Changing a helical minibinder against an antibiotic biosynthesis monooxygenase

The starting design was a 77-residue minibinder that laid its first two helices across a mostly loop-built surface of an antibiotic biosynthesis monooxygenase from Actinomycetes. All structures and binding outcomes here came from a model, and none was measured.

Target: MKTLFAEFTALPGHEERVSFLIQGLADKVRQEPGNVVFQPFTREDHPRRWFVFEQYADEAAFEAHINADYGAEFNAELAQHIVEEGSELTWLVEPSSPSPA

Starting design: QSSSDEDYVDVRELKEELKALFKRFKKMMKKGGSPKALQRVLRMMKEVLKELKEAGAAEAEELEEEIKELEEALKAQ

This is the structural model for those sequences.
Amino acid sequence: MKTLFAEFTALPGHEERVSFLIQGLADKVRQEPGNVVFQPFTREDHPRRWFVFEQYADEAAFEAHINADYGAEFNAELAQHIVEEGSELTWLVEPSSPSPA
Amino acid sequence: QSSSDEDYVDVRELKEELKALFKRFKKMMKKGGSPKALQRVLRMMKEVLKELKEAGAAEAEELEEEIKELEEALKAQ
């Protein structure tokens, strides 16, 4: 399981464009056989700040995701409407759960 | 006029966003980014600066001068 979140900040006045781009991407990513979760959020106190929670079945599934044509088109367009160079990724691991004895 | 006295949090966010754009520009300059790409980032900086000016941020004039310095550095290449 590969788990991550992506972050970026829509420029002032670009909120609707960024929302539109993310909704379109979400529809496509959720159809990938290896995608488990693709859930965008914005911060309640900063609605231009995006947080996208993502999970993929394994490394190969994530490779398939990043090689998708619609991903490259999305990234090129998104970069024109956000503060950052591109979405910033943070890789996550689930903390250990206690096992029943 | 709006209840902008309570919008000082938005001014802080805009200043941080502009700082991030400065960092993005300088990184692209160091890596030899194209003039067209650098000019796009300058335009983004000006869009955020416009919002800072409309919010009445005291730092707007200083930040505008910093943007002009970057613009001049780009033209000097």

On binder helix 1, E13 lay against target H46, while E17 touched target T9 and V83, hydrogen-bonded to H46 and formed a salt bridge with R48. Binder L21 rested on target V83, R24 hydrogen-bonded to the target backbone at A79 and I82 through E84, and K27 paired with target E85. On helix 2, M44 met target L11 and Q80, E47 hydrogen-bonded to target H14, and V48 and E51 covered target P12.

Each variant was made from, and compared with, the best design so far, called the template. Changes always refer to binder residues.

1. L21F with E47F was predicted to diminish binding sharply. Leucine had rested on target V83 and glutamate had bonded to target H14, but with two phenylalanines the model could not place the binder reliably. Crowding was plausible, though neither change could be singled out.

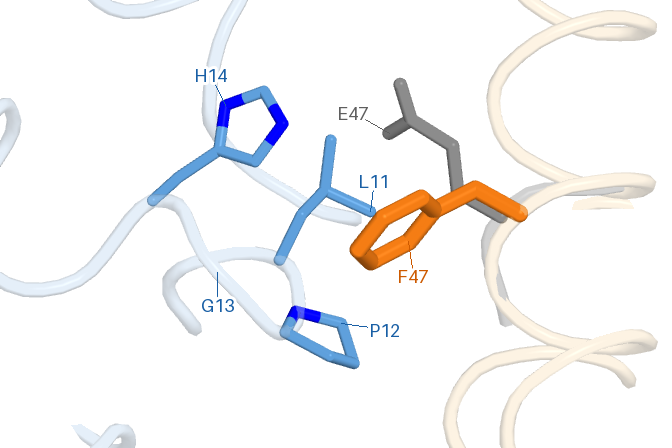
E47F laid onto the earlier pose near target L11, P12 and H14, with the old side chain gray, the new one orange and target residues blue. The close-ups each come from a single predicted structure, whose polar contacts are dashed; some don't hold up in repeat predictions, and the text doesn't count them.

2. R40E with E47A left predicted binding about level, and the template stayed. Position 40 lost a faint contact with target Q80, and A47 only grazed target P12. Binder E13 also came near the like-charged target D45. The lost hydrogen bond to target H14 appeared dispensable.

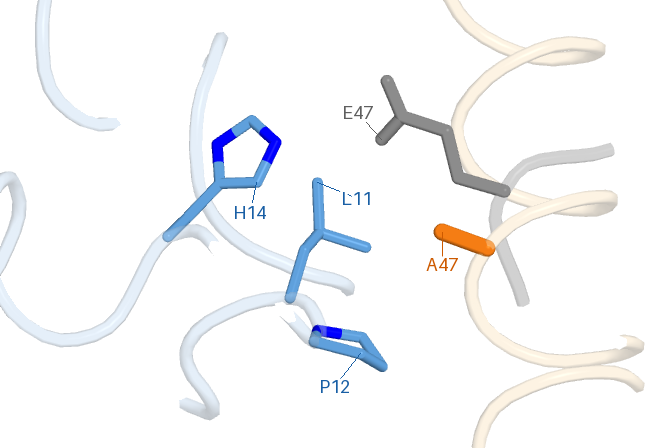
E47A beside target L11, P12 and H14.

3. M44K was predicted to boost binding and became the template. Lysine kept methionine's contact with target L11 and added hydrogen bonds to the backbone of A79, I82 and E84. Its amine probably suited carbonyls exposed where the target helix ends. Binder R24 gave up its bonds to target A79 and I82 and paired with E85, while binder E17 lost touch with target T9.

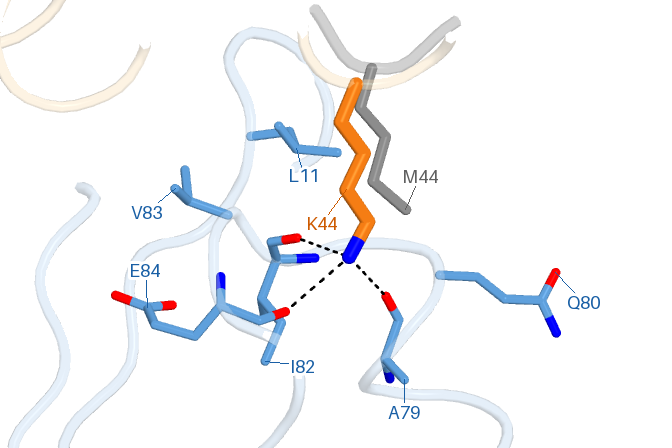
M44K among target L11, A79, Q80, I82 and E84.

4. E17R made the design far less likely to bind, by the model. Glutamate had engaged target H46 and R48, whereas the arginine variant had no dependable placement. Setting a positive charge opposite R48 probably turned attraction into repulsion.

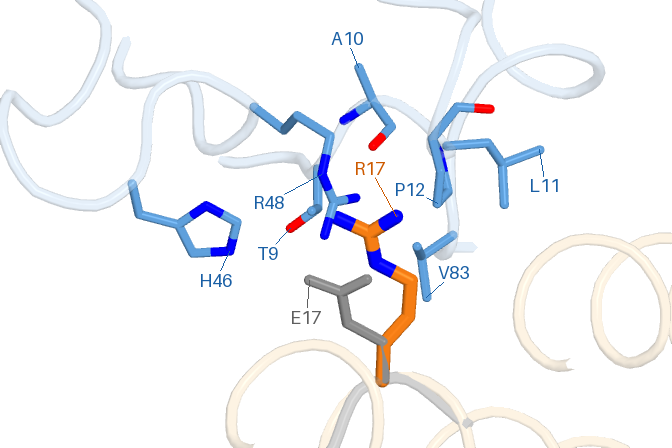
E17R laid onto the earlier pose near target T9, H46, R48 and V83.

5. V48A was predicted to diminish binding severely. Valine had only brushed target L11 and P12, yet with alanine the binder's position became uncertain. Such light contacts hardly explained the loss, though valine may have filled space or supported neighboring side chains.

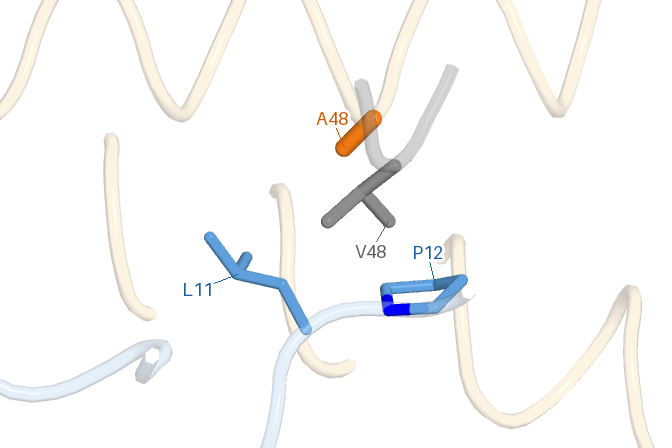
V48A next to target L11 and P12.

6. With E13K, the model judged binding much less likely. Glutamate had lain against target H46 and hydrogen-bonded to it, and the lysine variant gave no trustworthy complex. A full positive charge may have been unwelcome near target H46 and R48, despite the acidic D45 nearby.

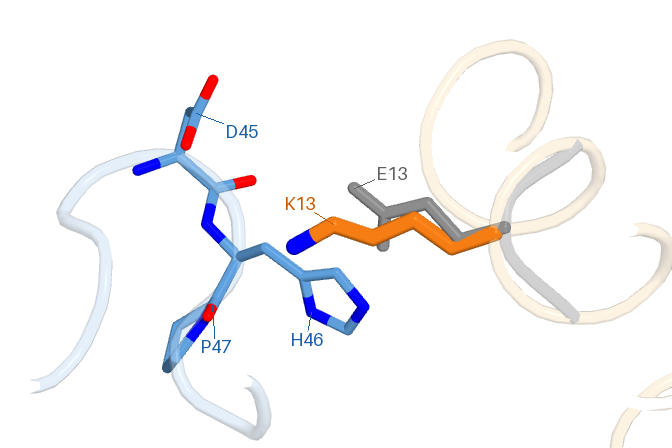
E13K laid onto the earlier pose near target D45, H46 and P47.

7. E51V was predicted to boost binding and was carried forward. Both side chains touched target P12, but valine presumably made a better nonpolar partner for the proline ring. Binder L14 now reached P12 too, and K44 replaced R24 in the salt bridge to target E85.

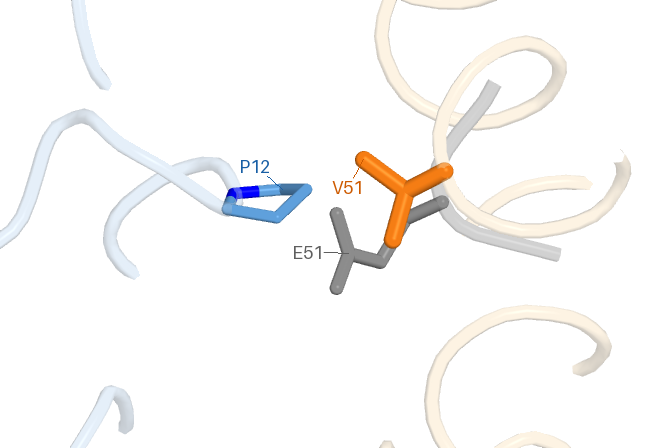
E51V against target P12.

8. R40Q made no real difference to predicted binding and was not kept. Arginine had paired with target E85, while glutamine merely skimmed target A79 and Q80. Binder K44 also lost its bridge to E85, suggesting that these ion pairs added little.

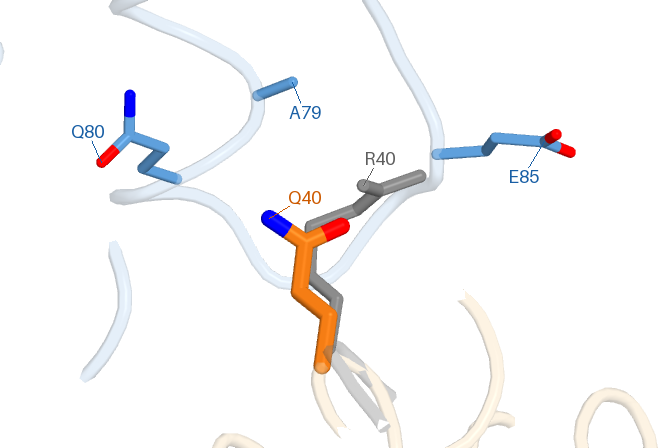
R40Q near target A79, Q80 and E85.

9. E13H with R24Q was more likely to bind, by the model, and became the template. Histidine lay against target H46 as glutamate had. Glutamine kept arginine's hydrogen bond to the target V83 backbone and its contact with E85, but not E84. Binder E17 regained target T9, while R40 and K44 lost their bridges to E85. These small shifts did not reveal which change helped.

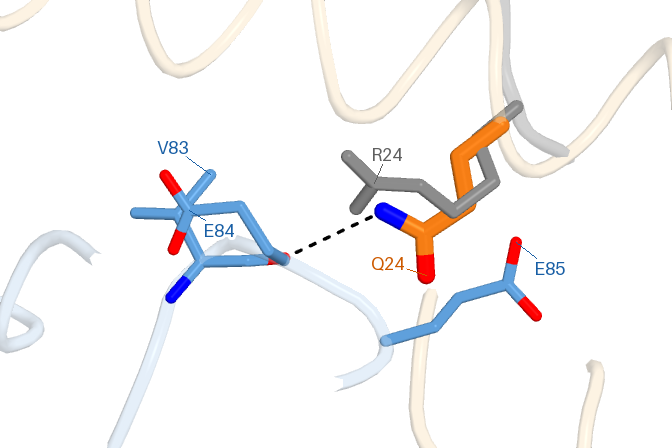
R24Q alongside target V83, E84 and E85.

10. R40S left the binding prediction essentially unchanged and was dropped. Arginine had only grazed target A79 and Q80, and serine made no lasting contact, which fitted a peripheral position. The accompanying loss of binder K44's bond to the target E84 backbone was tolerated.

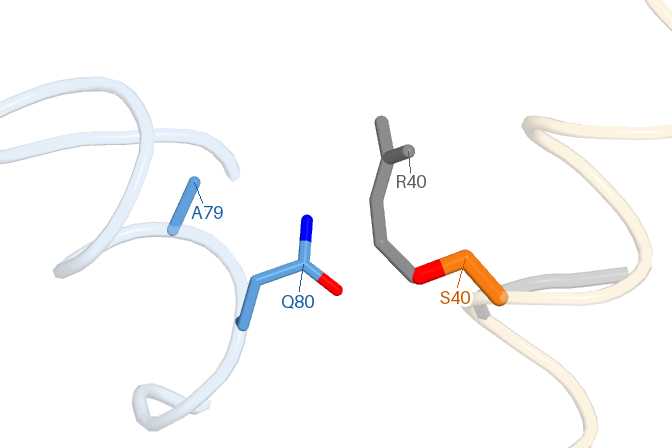
R40S near target A79 and Q80.

11. E65R was about as likely to bind as the template, by the model, and was not adopted. Neither side chain on helix 3 engaged the target, which probably made the charge reversal harmless.

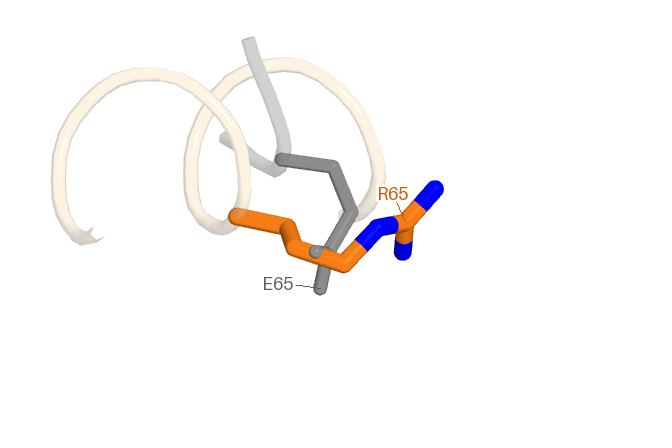
E65R, with no target residue close enough to draw.

12. E62P had no clear effect on predicted binding and was set aside. Proline tends to disrupt helices, but this helix 3 position lay clear of the target before and after.

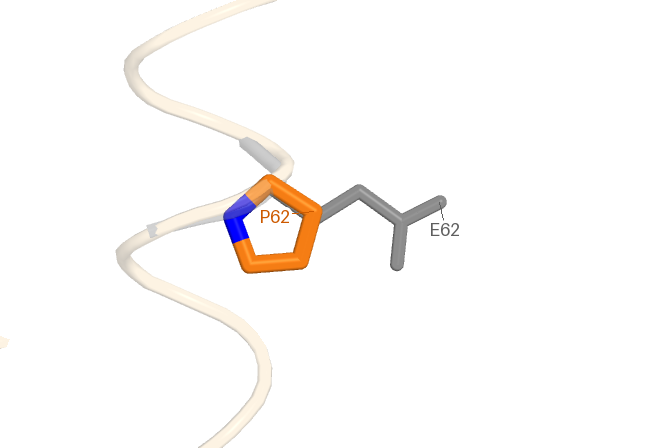
E62P, with no target residue within drawing range.

13. E17D held predicted binding steady, so the template stood. The shorter aspartate lost target T9 and the bond to H46 but kept V83 and the salt bridge to R48, suggesting that charge mattered more than reach. Binder R40 and K44 regained bridges to target E85, while Q24 lost contact with it.

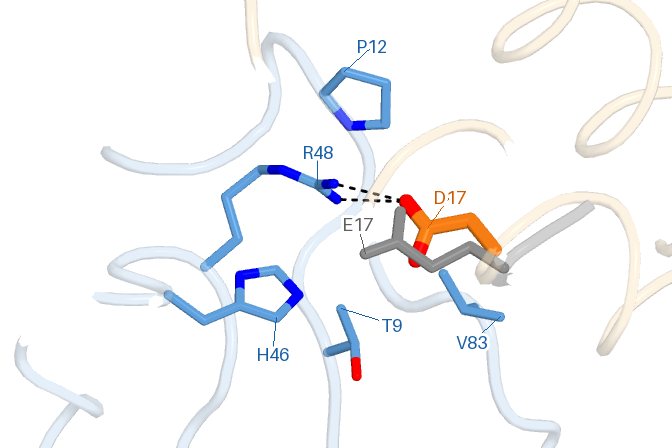
D17 replacing E17 near target T9, H46, R48 and V83.

14. H13N with K44M was predicted to diminish binding greatly, and no reliable complex emerged. The pair removed the ring against target H46 and the amine that bonded to the target backbone at A79, I82 and E84. Losing that amine probably hurt, given variant 3, but asparagine's share was unknown.

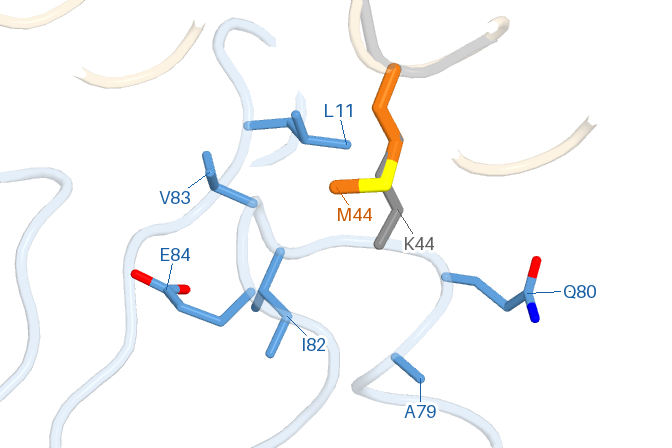
K44M laid onto the earlier pose near target L11, A79, I82 and E84.

15. E47F, this time alone, was less likely to bind, by the model, and was discarded. Phenylalanine traded the bond to target H14 for contact with L11 and P12. Binder V48 lost target P12, and Q24 and R43 lost backbone bonds to target V83 and Q80. The bulky ring may have pushed its neighbors off, a cost that renewed bridges from R40 and K44 to target E85 did not offset.

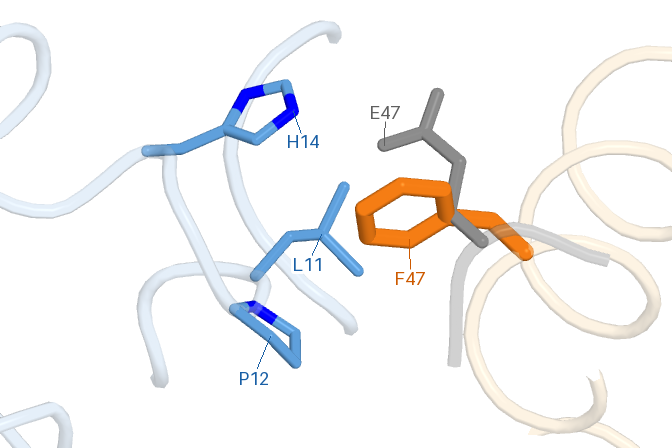
E47F beside target L11, P12 and H14.

16. K27R with P35S did not appreciably shift predicted binding, and neither was kept. Arginine formed a salt bridge to target E85 that lysine lacked in this template, while position 35 stayed off the interface. Binder K44 lost its bond to the target E84 backbone. Again, pairing with E85 brought no evident gain.

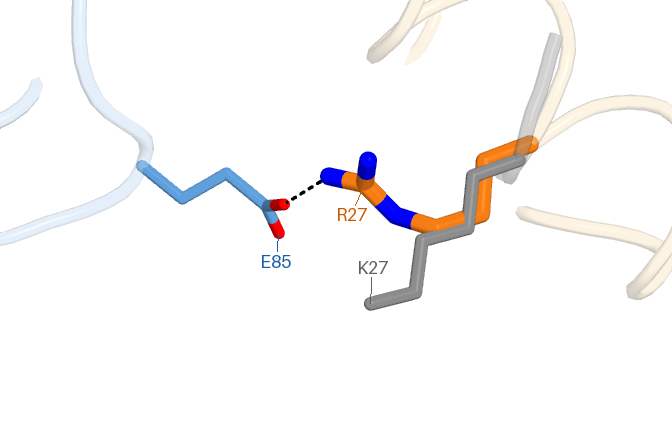
K27R near target E85.

17. For E17Q, the model predicted greatly diminished binding and could not settle the binder on the target. Glutamine has nearly the shape of glutamate and can hydrogen-bond, but it cannot form the salt bridge to target R48. Together with E17D and E17R, this pointed strongly to a need for negative charge.

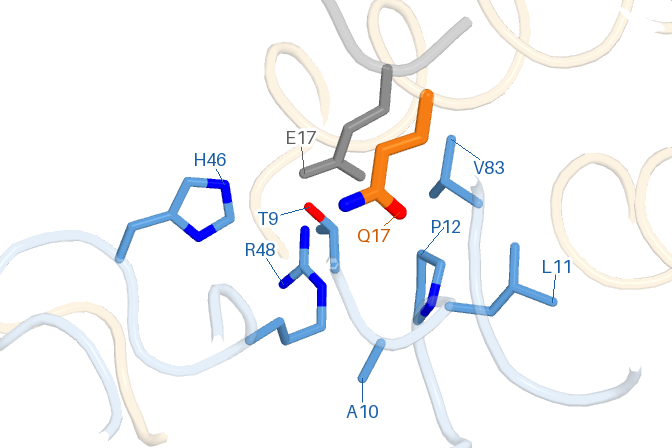
E17Q laid onto the earlier pose near target T9, H46, R48 and V83.

18. D10E with E47I came out even in predicted binding, leaving the template in place. The longer acid at loop position 10 reached target R48, isoleucine exchanged the bond to target H14 for contact with L11 and P12, and binder R40 paired with target E85. Isoleucine may have fitted more easily than phenylalanine, although D10E could have masked a cost.

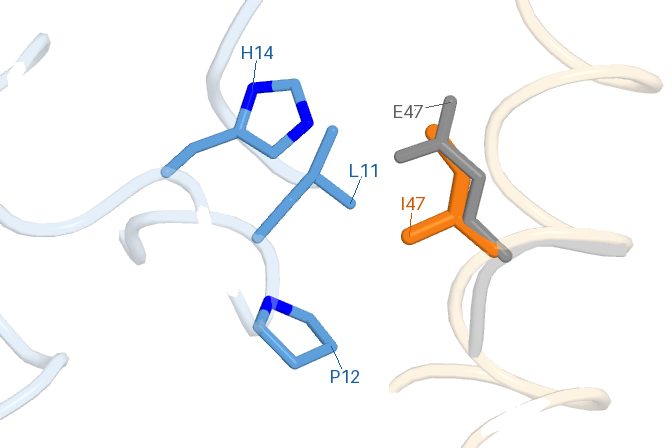
E47I beside target L11, P12 and H14.

19. Y8Q neither boosted nor diminished predicted binding appreciably and was not retained. This loop position had no consistent target contact as either tyrosine or glutamine.

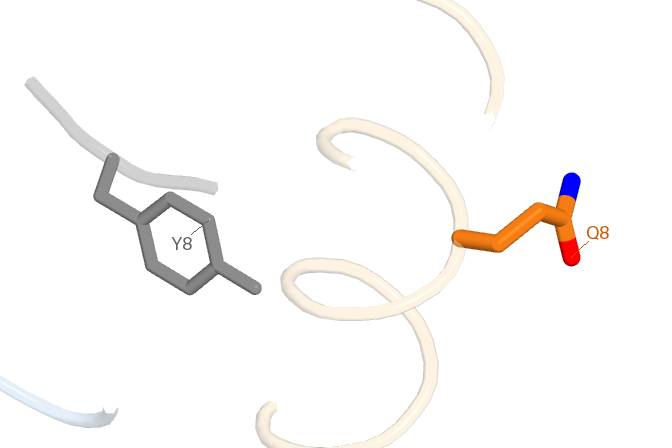
Y8Q with the old binder laid onto the new pose and no target residue close enough to draw.

The best design overall was variant 9, carrying E13H, R24Q, M44K and E51V. By the model, it was far more likely to bind than the starting design, and its interface was predicted with confidence.

Final design: QSSSDEDYVDVRHLKEELKALFKQFKKMMKKGGSPKALQRVLRKMKEVLKVLKEAGAAEAEELEEEIKELEEALKAQ

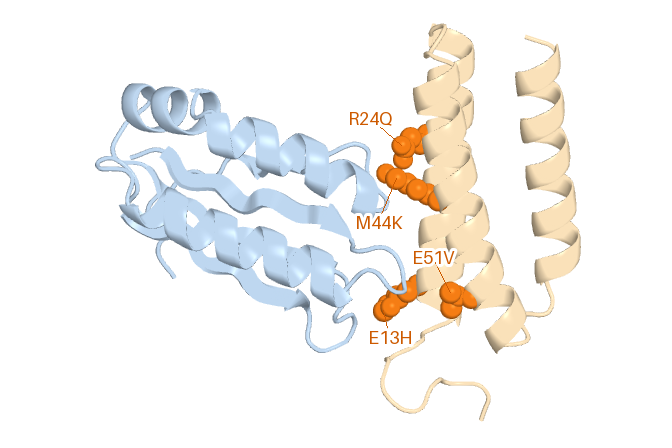
The final complex, with the target pale blue, the binder pale orange and side chains that differ from the start as orange spheres.

The predictions favored an acid, glutamate or aspartate, at binder position 17 facing target R48. They favored lysine at 44, lying along target L11 and bonding to the backbone of A79, I82 and E84, and valines at 48 and 51 over target P12. Histidine at 13 against target H46 and glutamine at 24 bonded to the V83 backbone were favored as a pair. Binder L14 on target P12, L21 on V83 and R43 at the Q80 backbone also contributed contacts, though none was tested alone.

The predictions argued against a neutral or positive residue at 17, lysine at 13, alanine at 48 and phenylalanine at 47. Extra salt bridges to target E85 brought no evident benefit, and the changes tried at position 40, on helix 3 and in the N-terminal loop made little difference.